The target was the small subunit of a bacterial nitrite reductase (NADH).

Target sequence: MSNWTRICDYEAMLPERGVCALVGGEQVAVFRTHDGTLHALGNRDPFSGAYVLSRGIVGTRKGEPTVASPLHKQVFSLVSGRCLDEEAVSVPVYPVRVADGAVEVGA

Starting binder sequence: MSEILNKKWYFIVTKLLSEEFYYRKYLIFGFRDKKKYEKLLKQQKKLAGKKFKVIFTAKLITLEELLKKAPKGVEPEDFIDMNDIEIQ

Backbone model:
Amino acid sequence: MSNWTRICDYEAMLPERGVCALVGGEQVAVFRTHDGTLHALGNRDPFSGAYVLSRGIVGTRKGEPTVASPLHKQVFSLVSGRCLDEEAVSVPVYPVRVADGAVEVGA
Amino acid sequence: MSEILNKKWYFIVTKLLSEEFYYRKYLIFGFRDKKKYEKLLKQQKKLAGKKFKVIFTAKLITLEELLKKAPKGVEPEDFIDMNDIEIQ
């Protein structure tokens, strides 16, 4: 059974910016890309150990949406959670949706 | 917001050097604690290279004063308050 946690209003999300929310006791970074698509990743940067990914730098690599950690600048796919600079490193990916104008994250 | 503007901080400003597209190019790390500032600065200087460089540091100034000194393109939204973040 999936639980959905309301984070904020969709229109409160800034394009190319992230927010952090607690979902089932886990910190989740949620991003809205320029095209309006939502992505949700774990907030912990596995290279630094710091919970900072929601503060990261959104970009693209070869058309794929990404976020770079603010500290070590390692680049993660917003789609897969994989680090694009270092094999075998990833962050968890979470389901995310818009329901009645609200951003919701599944766990 | 007014708390950030009125306070004096230690700052580290970095510039991303990647040829890949990023929607912003700068990060501002702000610290109230000198030891945390010194720790991250040492780590950032060690990691600096092809991906980014440390372009500017400042001690005990306001964010407004920092933005006057910073290169064009550095925005208040580039600011990260590091006091709540644990660094290994």
């Amino acid at each position: 059974m999936s639980n959905w946690t309301r984070i904020c209003d969709y229109e409160a999300m800034l394009p190319e910016r992230g927010v952090c929310a607690l979902v089932g006791g886990e910190q989740v970074a949620v991003f809205r890309t320029h095209d309006g698509t939502l992505h949700a990743l774990g907030n912990r940067d596995p290279f630094s150990g710091a919970y900072v990914l929601s503060r990261g730098i959104v970009g693209t690599r070869k058309g794929e949406p990404t976020v770079a950690s603010p500290l070590h600048k390692q680049v993660f796919s917003l789609v897969s959670g994989r680090c694009l600079d270092e094999e075998a490193v990833s962050v968890p990916v979470y389901p995310v949706r818009v329901a009645d104008g609200a951003v919701e994250v599944g766990a | 917001m007014s708390e950030i503007l009125n306070k004096k901080w230690y700052f580290i400003v970095t510039k991303l050097l990647s040829e890949e597209f990023y929607y912003r190019k700068y990060l501002i790390f702000g610290f109230r604690d000198k030891k945390k500032y010194e720790k991250l600065l040492k780590q950032q200087k060690k990691l600096a290279g092809k991906k980014f460089k440390v372009i500017f540091t400042a001690k005990l100034i306001t964010l407004e004063e920092l933005l006057k000194k910073a290169p064009k393109g550095v925005e208040p939204e580039d600011f990260i308050d590091m006091n709540d973040i644990e660094i290994q």

All structures were computed, so every effect on binding is a prediction rather than a measurement.

The first candidate combined E75D and E86A, and the predicted effect was favorable for binding. In a binder loop, Glu86 had only grazed target Ala50, whereas Ala86 lay against target Tyr51 and formed a backbone-to-backbone hydrogen bond with it. Binder Met82, Ile87 and Gln88 also gained contacts, suggesting that the smaller residue let this segment settle onto the target. Loop position 75 had no lasting contact in either form, although neither change was tested alone. Both were carried forward in the current lead.

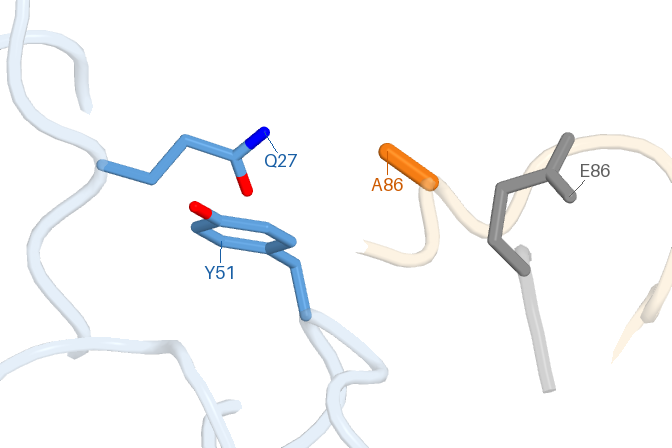
E86A near target Gln27 and Tyr51, with the old binder superposed on the new pose, the old side chain gray, the new one orange and target residues blue. In every panel, a dashed line is a polar contact in that particular model; the text goes by what most predictions agree on, which may be fewer bonds.

Together, F29W, L47T and K51Q were expected to weaken the complex. In the binder's second strand, Trp29 met target Pro70 and Leu71 as phenylalanine had. In its first helix, however, Thr47 lost the leucine's contact with target His72, while Gln51, in a loop, gave up a salt bridge to target Asp85 and a hydrogen bond to the backbone of target Lys73. Either site could have accounted for the decline.

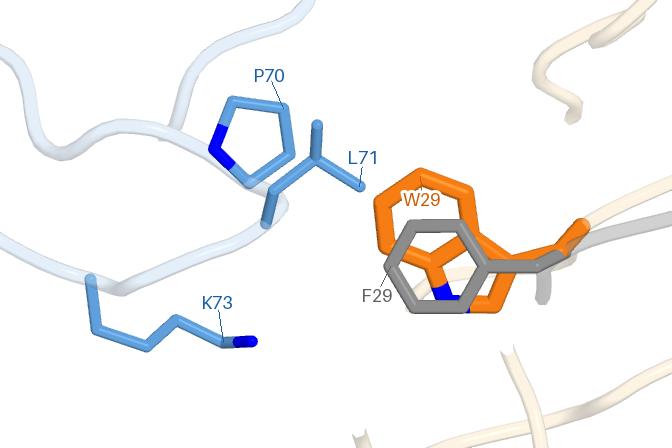
F29W beside target Pro70, Leu71 and Lys73.

The candidate with Q44N and E77D was modelled as probably a worse binder. Helical Gln44 of the binder had hydrogen-bonded to target Lys73 and the backbone of target Leu71; asparagine, one methylene shorter, scarcely reached either. Binder loop residue 77 lost a marginal contact with target Arg17, and binder Ala86 lost its hold on target Tyr51.

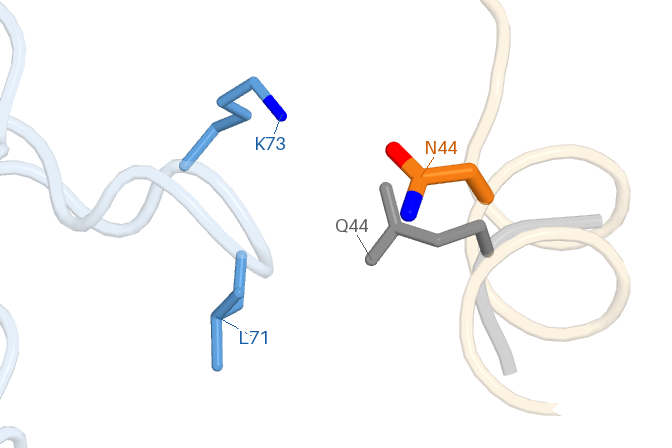
Q44N with target Leu71 and Lys73.

If F29S were made, the predictions indicated, binding would probably be severely compromised. The ring of binder Phe29 had covered target Pro70 and Leu71, but the small, polar serine found no stable partner, and several contacts elsewhere lapsed. This nonpolar patch appeared to need a sizeable hydrophobic side chain.

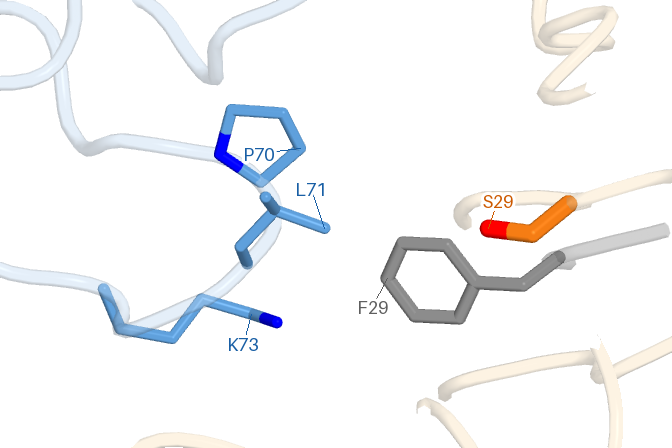
F29S with target Pro70, Leu71 and Lys73.

For E20D with I80T, the computed effect was roughly neutral, and the current lead was retained. Asp20, in a binder loop, preserved the glutamate's salt bridge to target Arg61. Thr80, in the binder's fourth strand, still met target Arg55 but no longer Pro70, suggesting that the latter contact was dispensable here.

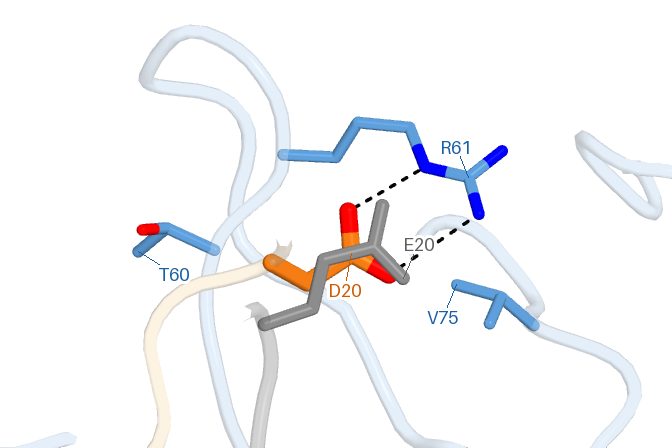
E20D near target Thr60, Arg61 and Val75.

K51L alone was expected to weaken the complex. Leucine removed a positive charge from the vicinity of target Arg61, but could keep neither the salt bridge to target Asp85 nor the bond to the backbone of target Lys73. The lysine's polar contacts seemed to outweigh any repulsion.

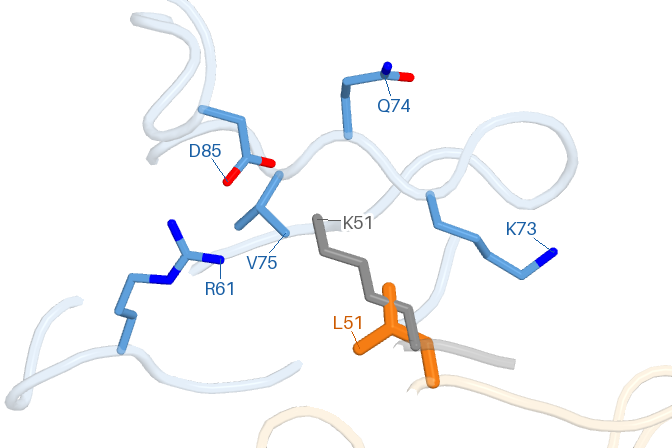
K51L among target Arg61, Lys73, Gln74, Val75 and Asp85.

Y22T, R24Y and K51E, all in loops, gave what was predicted to be a poorer binder. Binder Arg24 had rested against target Ile57 and the like-charged Arg17, bonding to the backbone of target Gly56. Tyr24 instead hydrogen-bonded to target Arg17 and the Glu16 backbone, and added contact with target Val58. Meanwhile, binder Thr22 lost a faint contact with target Thr60, and binder Glu51 disengaged altogether. Reversing the charge that had paired with target Asp85 plausibly cost more than the tyrosine could return.

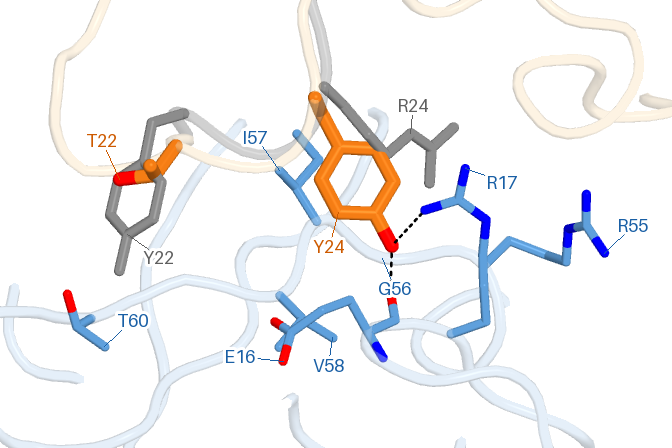
R24Y and Y22T with target Glu16, Arg17, Arg55, Gly56, Ile57, Val58 and Thr60.

Were Y23E, R24Y and F52Y made together, modelled binding would probably suffer. Binder Tyr23 had lain against target Glu16 and hydrogen-bonded to target His34; glutamate did neither, perhaps through charge repulsion. The adjacent Tyr24 made no lasting contact this time, so its earlier interactions seemed to depend on context. In the binder's third strand, Tyr52 kept the phenylalanine's contact with target Lys73.

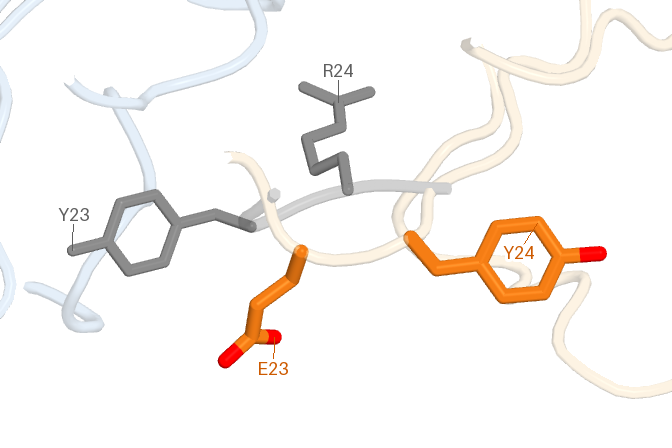
R24Y and Y23E, with the old binder superposed on the new pose and no target residue near enough to draw.

The predicted effect of L27E with Q43Y was unfavorable. Leu27, in the binder's second strand, had nestled against target Ile57 and Pro70, and glutamate exchanged those contacts for a salt bridge to target Lys73. In the binder's helix, Tyr43 kept the hydrogen bond to target His72 and added packing against it, but binder Phe29 lost target Leu71. The new charge pair may have been poor compensation for hydrophobic contact.

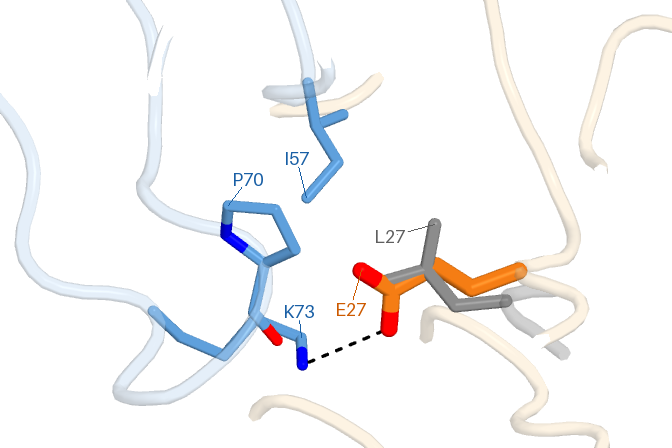
L27E beside target Ile57, Pro70 and Lys73.

R24Y with L27Y was expected to weaken the complex greatly. Binder Tyr27 retained the leucine's partners, reached target Lys73 and hydrogen-bonded to the target backbone at Arg55 and Ile57. Binder Tyr24, however, kept only target Ile57, losing Arg17 and the bond to Gly56. Binder Tyr23 also left target Glu16, and binder Gln44 lost its bond to target Lys73. Local gains thus came with wider losses, which could not be assigned to either change alone.

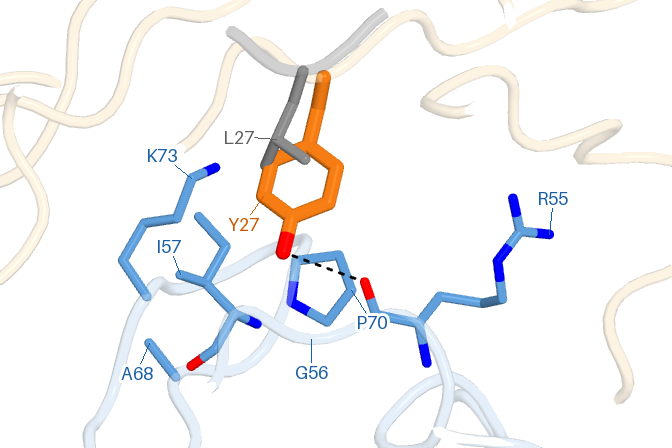
L27Y among target Arg55, Gly56, Ile57, Ala68, Pro70 and Lys73.

The candidate bearing E20Y, Y23L and L27W was modelled as probably a better binder. Trp27 of the binder kept target Ile57 and Pro70, spread over target Gly56, Ala68, Ser69 and Lys73, and hydrogen-bonded to the backbone of target Arg55. Binder Tyr20 stayed against target Arg61 without the salt bridge, and binder Leu23 stayed against target Glu16 without the bond to target His34. The indole, a broad ring system with a hydrogen-bond donor, offered a plausible explanation, although it was not tested separately. All three changes entered the current lead.

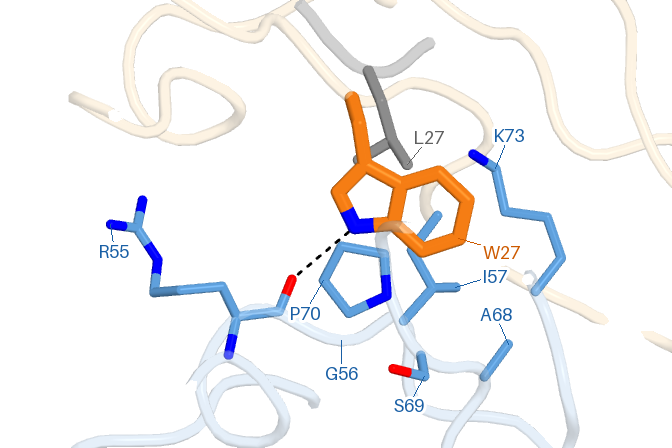
L27W among target Arg55, Gly56, Ile57, Ala68, Ser69, Pro70 and Lys73.

If F52W were added, predicted binding would probably be little affected. The larger ring in the binder's third strand leaned on target Lys73 as before and found no new partner, so the extra bulk seemed merely tolerated. The change was not kept.

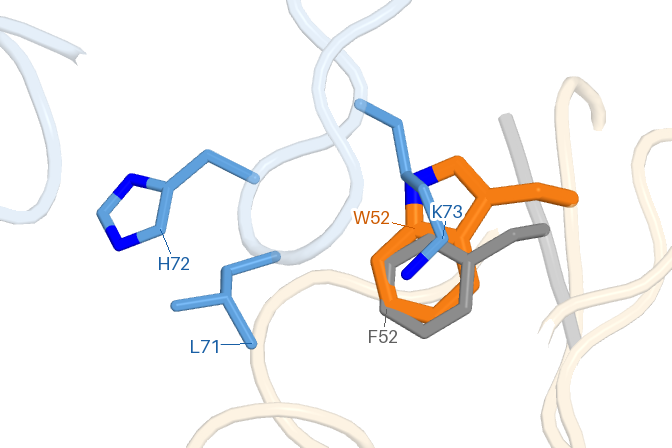
F52W near target Leu71, His72 and Lys73.

For F21L with Q44R, the computed effect was strongly unfavorable. Binder Arg44 still bonded to the backbone of target Leu71, but replaced the hydrogen bond to target Lys73 with a close approach of like charges, a likely penalty. Binder loop residue 21 made only glancing contacts in either form. Elsewhere, binder Tyr20 and Leu47 parted from target Arg61 and His72, respectively.

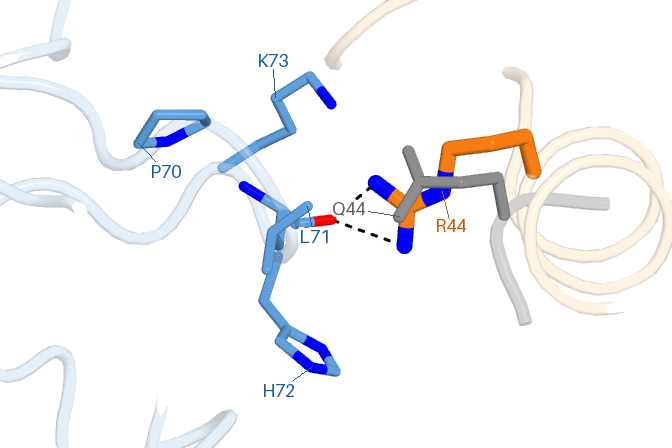
Q44R with target Pro70, Leu71, His72 and Lys73.

The reversion Y20E was expected to strengthen the complex. Where tyrosine had simply rested against target Arg61, binder Glu20 restored the salt bridge and also met target Thr60, forming a backbone-to-backbone hydrogen bond. Together with the earlier tolerance of aspartate, this pointed to a preference for negative charge. The change joined the current lead.

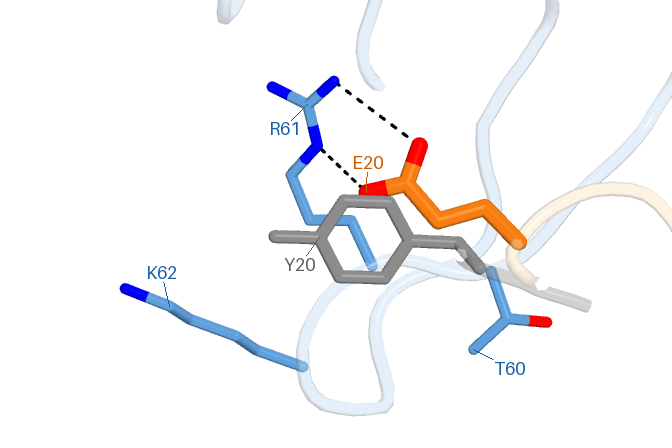
Y20E beside target Thr60, Arg61 and Lys62.

Q44A yielded what was predicted to be a far worse binder. Alanine could form neither of the glutamine's hydrogen bonds, to target Lys73 and the Leu71 backbone, and made no stable contact instead. Read alongside asparagine and arginine, this single change suggested that the position needed an uncharged polar group with sufficient reach.

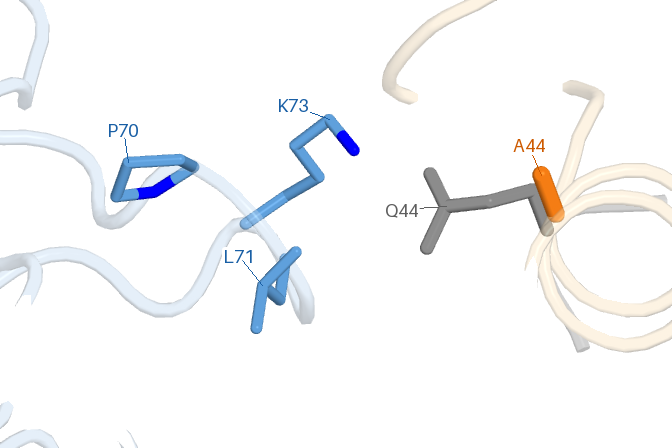
Q44A with target Pro70, Leu71 and Lys73.

Were W27A and Q88N introduced, computed binding would probably be badly compromised. Binder Ala27 only brushed target Pro70, forfeiting the tryptophan's broad contact and its bond to the backbone of target Arg55. At the binder's C-terminus, Asn88 kept the glutamine's interactions with target Arg44, Gly49 and Tyr51 and added a hydrogen bond to that arginine. Loss of the indole was therefore the likelier cause.

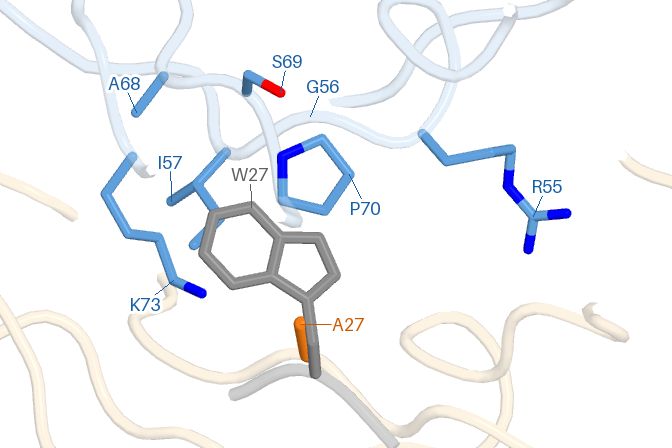
W27A among target Arg55, Gly56, Ile57, Ala68, Ser69, Pro70 and Lys73.

The predicted effect of I4K, W27A and Q88N together was unfavorable. Binder Ala27 again surrendered nearly all the tryptophan's contacts, while Asn88 preserved the glutamine's. Binder Phe21 lost target Ile57 and Gly59 as binder Tyr22 gained target Ile57 and Val58. Binder loop residue 4 engaged the target in neither form, and the contacts did not clearly explain why this decline was milder than the preceding one.

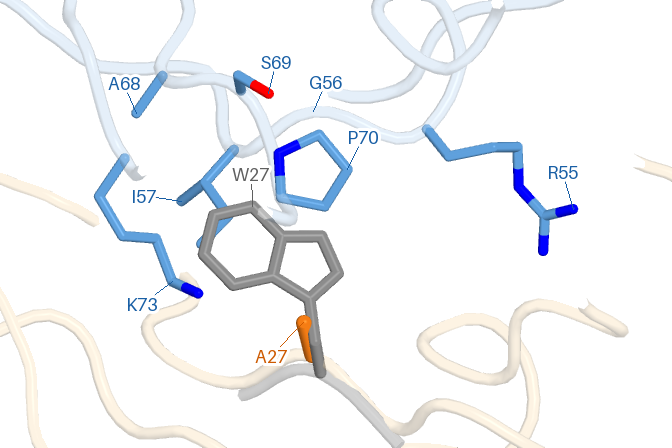
W27A with target Arg55 to Ile57, Ala68 to Pro70, and Lys73.

The best design overall was the candidate produced by Y20E, which differed from the start by Y23L, L27W, E75D and E86A. It was predicted to be a far better binder than the starting design, and its interface was modelled with confidence.

Final binder sequence: MSEILNKKWYFIVTKLLSEEFYLRKYWIFGFRDKKKYEKLLKQQKKLAGKKFKVIFTAKLITLEELLKKAPKGVDPEDFIDMNDIAIQ

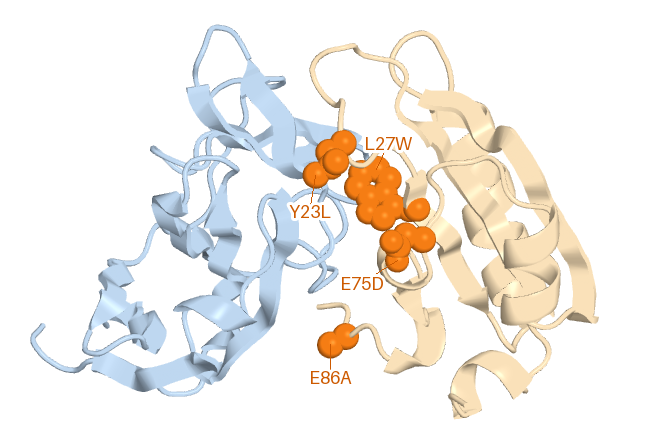
The final complex, with the target pale blue, the binder pale orange and side chains that differ from the start shown as orange spheres.

Overall, the predictions favored aromatic residues on the binder's second strand: tryptophan at 27, spanning the target surface around Ile57 and Pro70, and phenylalanine at 29, over target Pro70 and Leu71. Around these they favored glutamine at binder position 44 for the target's Leu71 backbone and Lys73, an acidic residue at 20 for target Arg61, and lysine at 51 for target Asp85. Less directly, they supported alanine at binder position 86, beside target Tyr51, and keeping binder Arg24, which was only ever replaced in combination. Binder position 52 tolerated a larger ring without benefit. The predictions argued against small side chains at binder positions 27 and 29, negative charge at 27, a shorter or positively charged residue at 44, and loss of the charge at 20 or 51.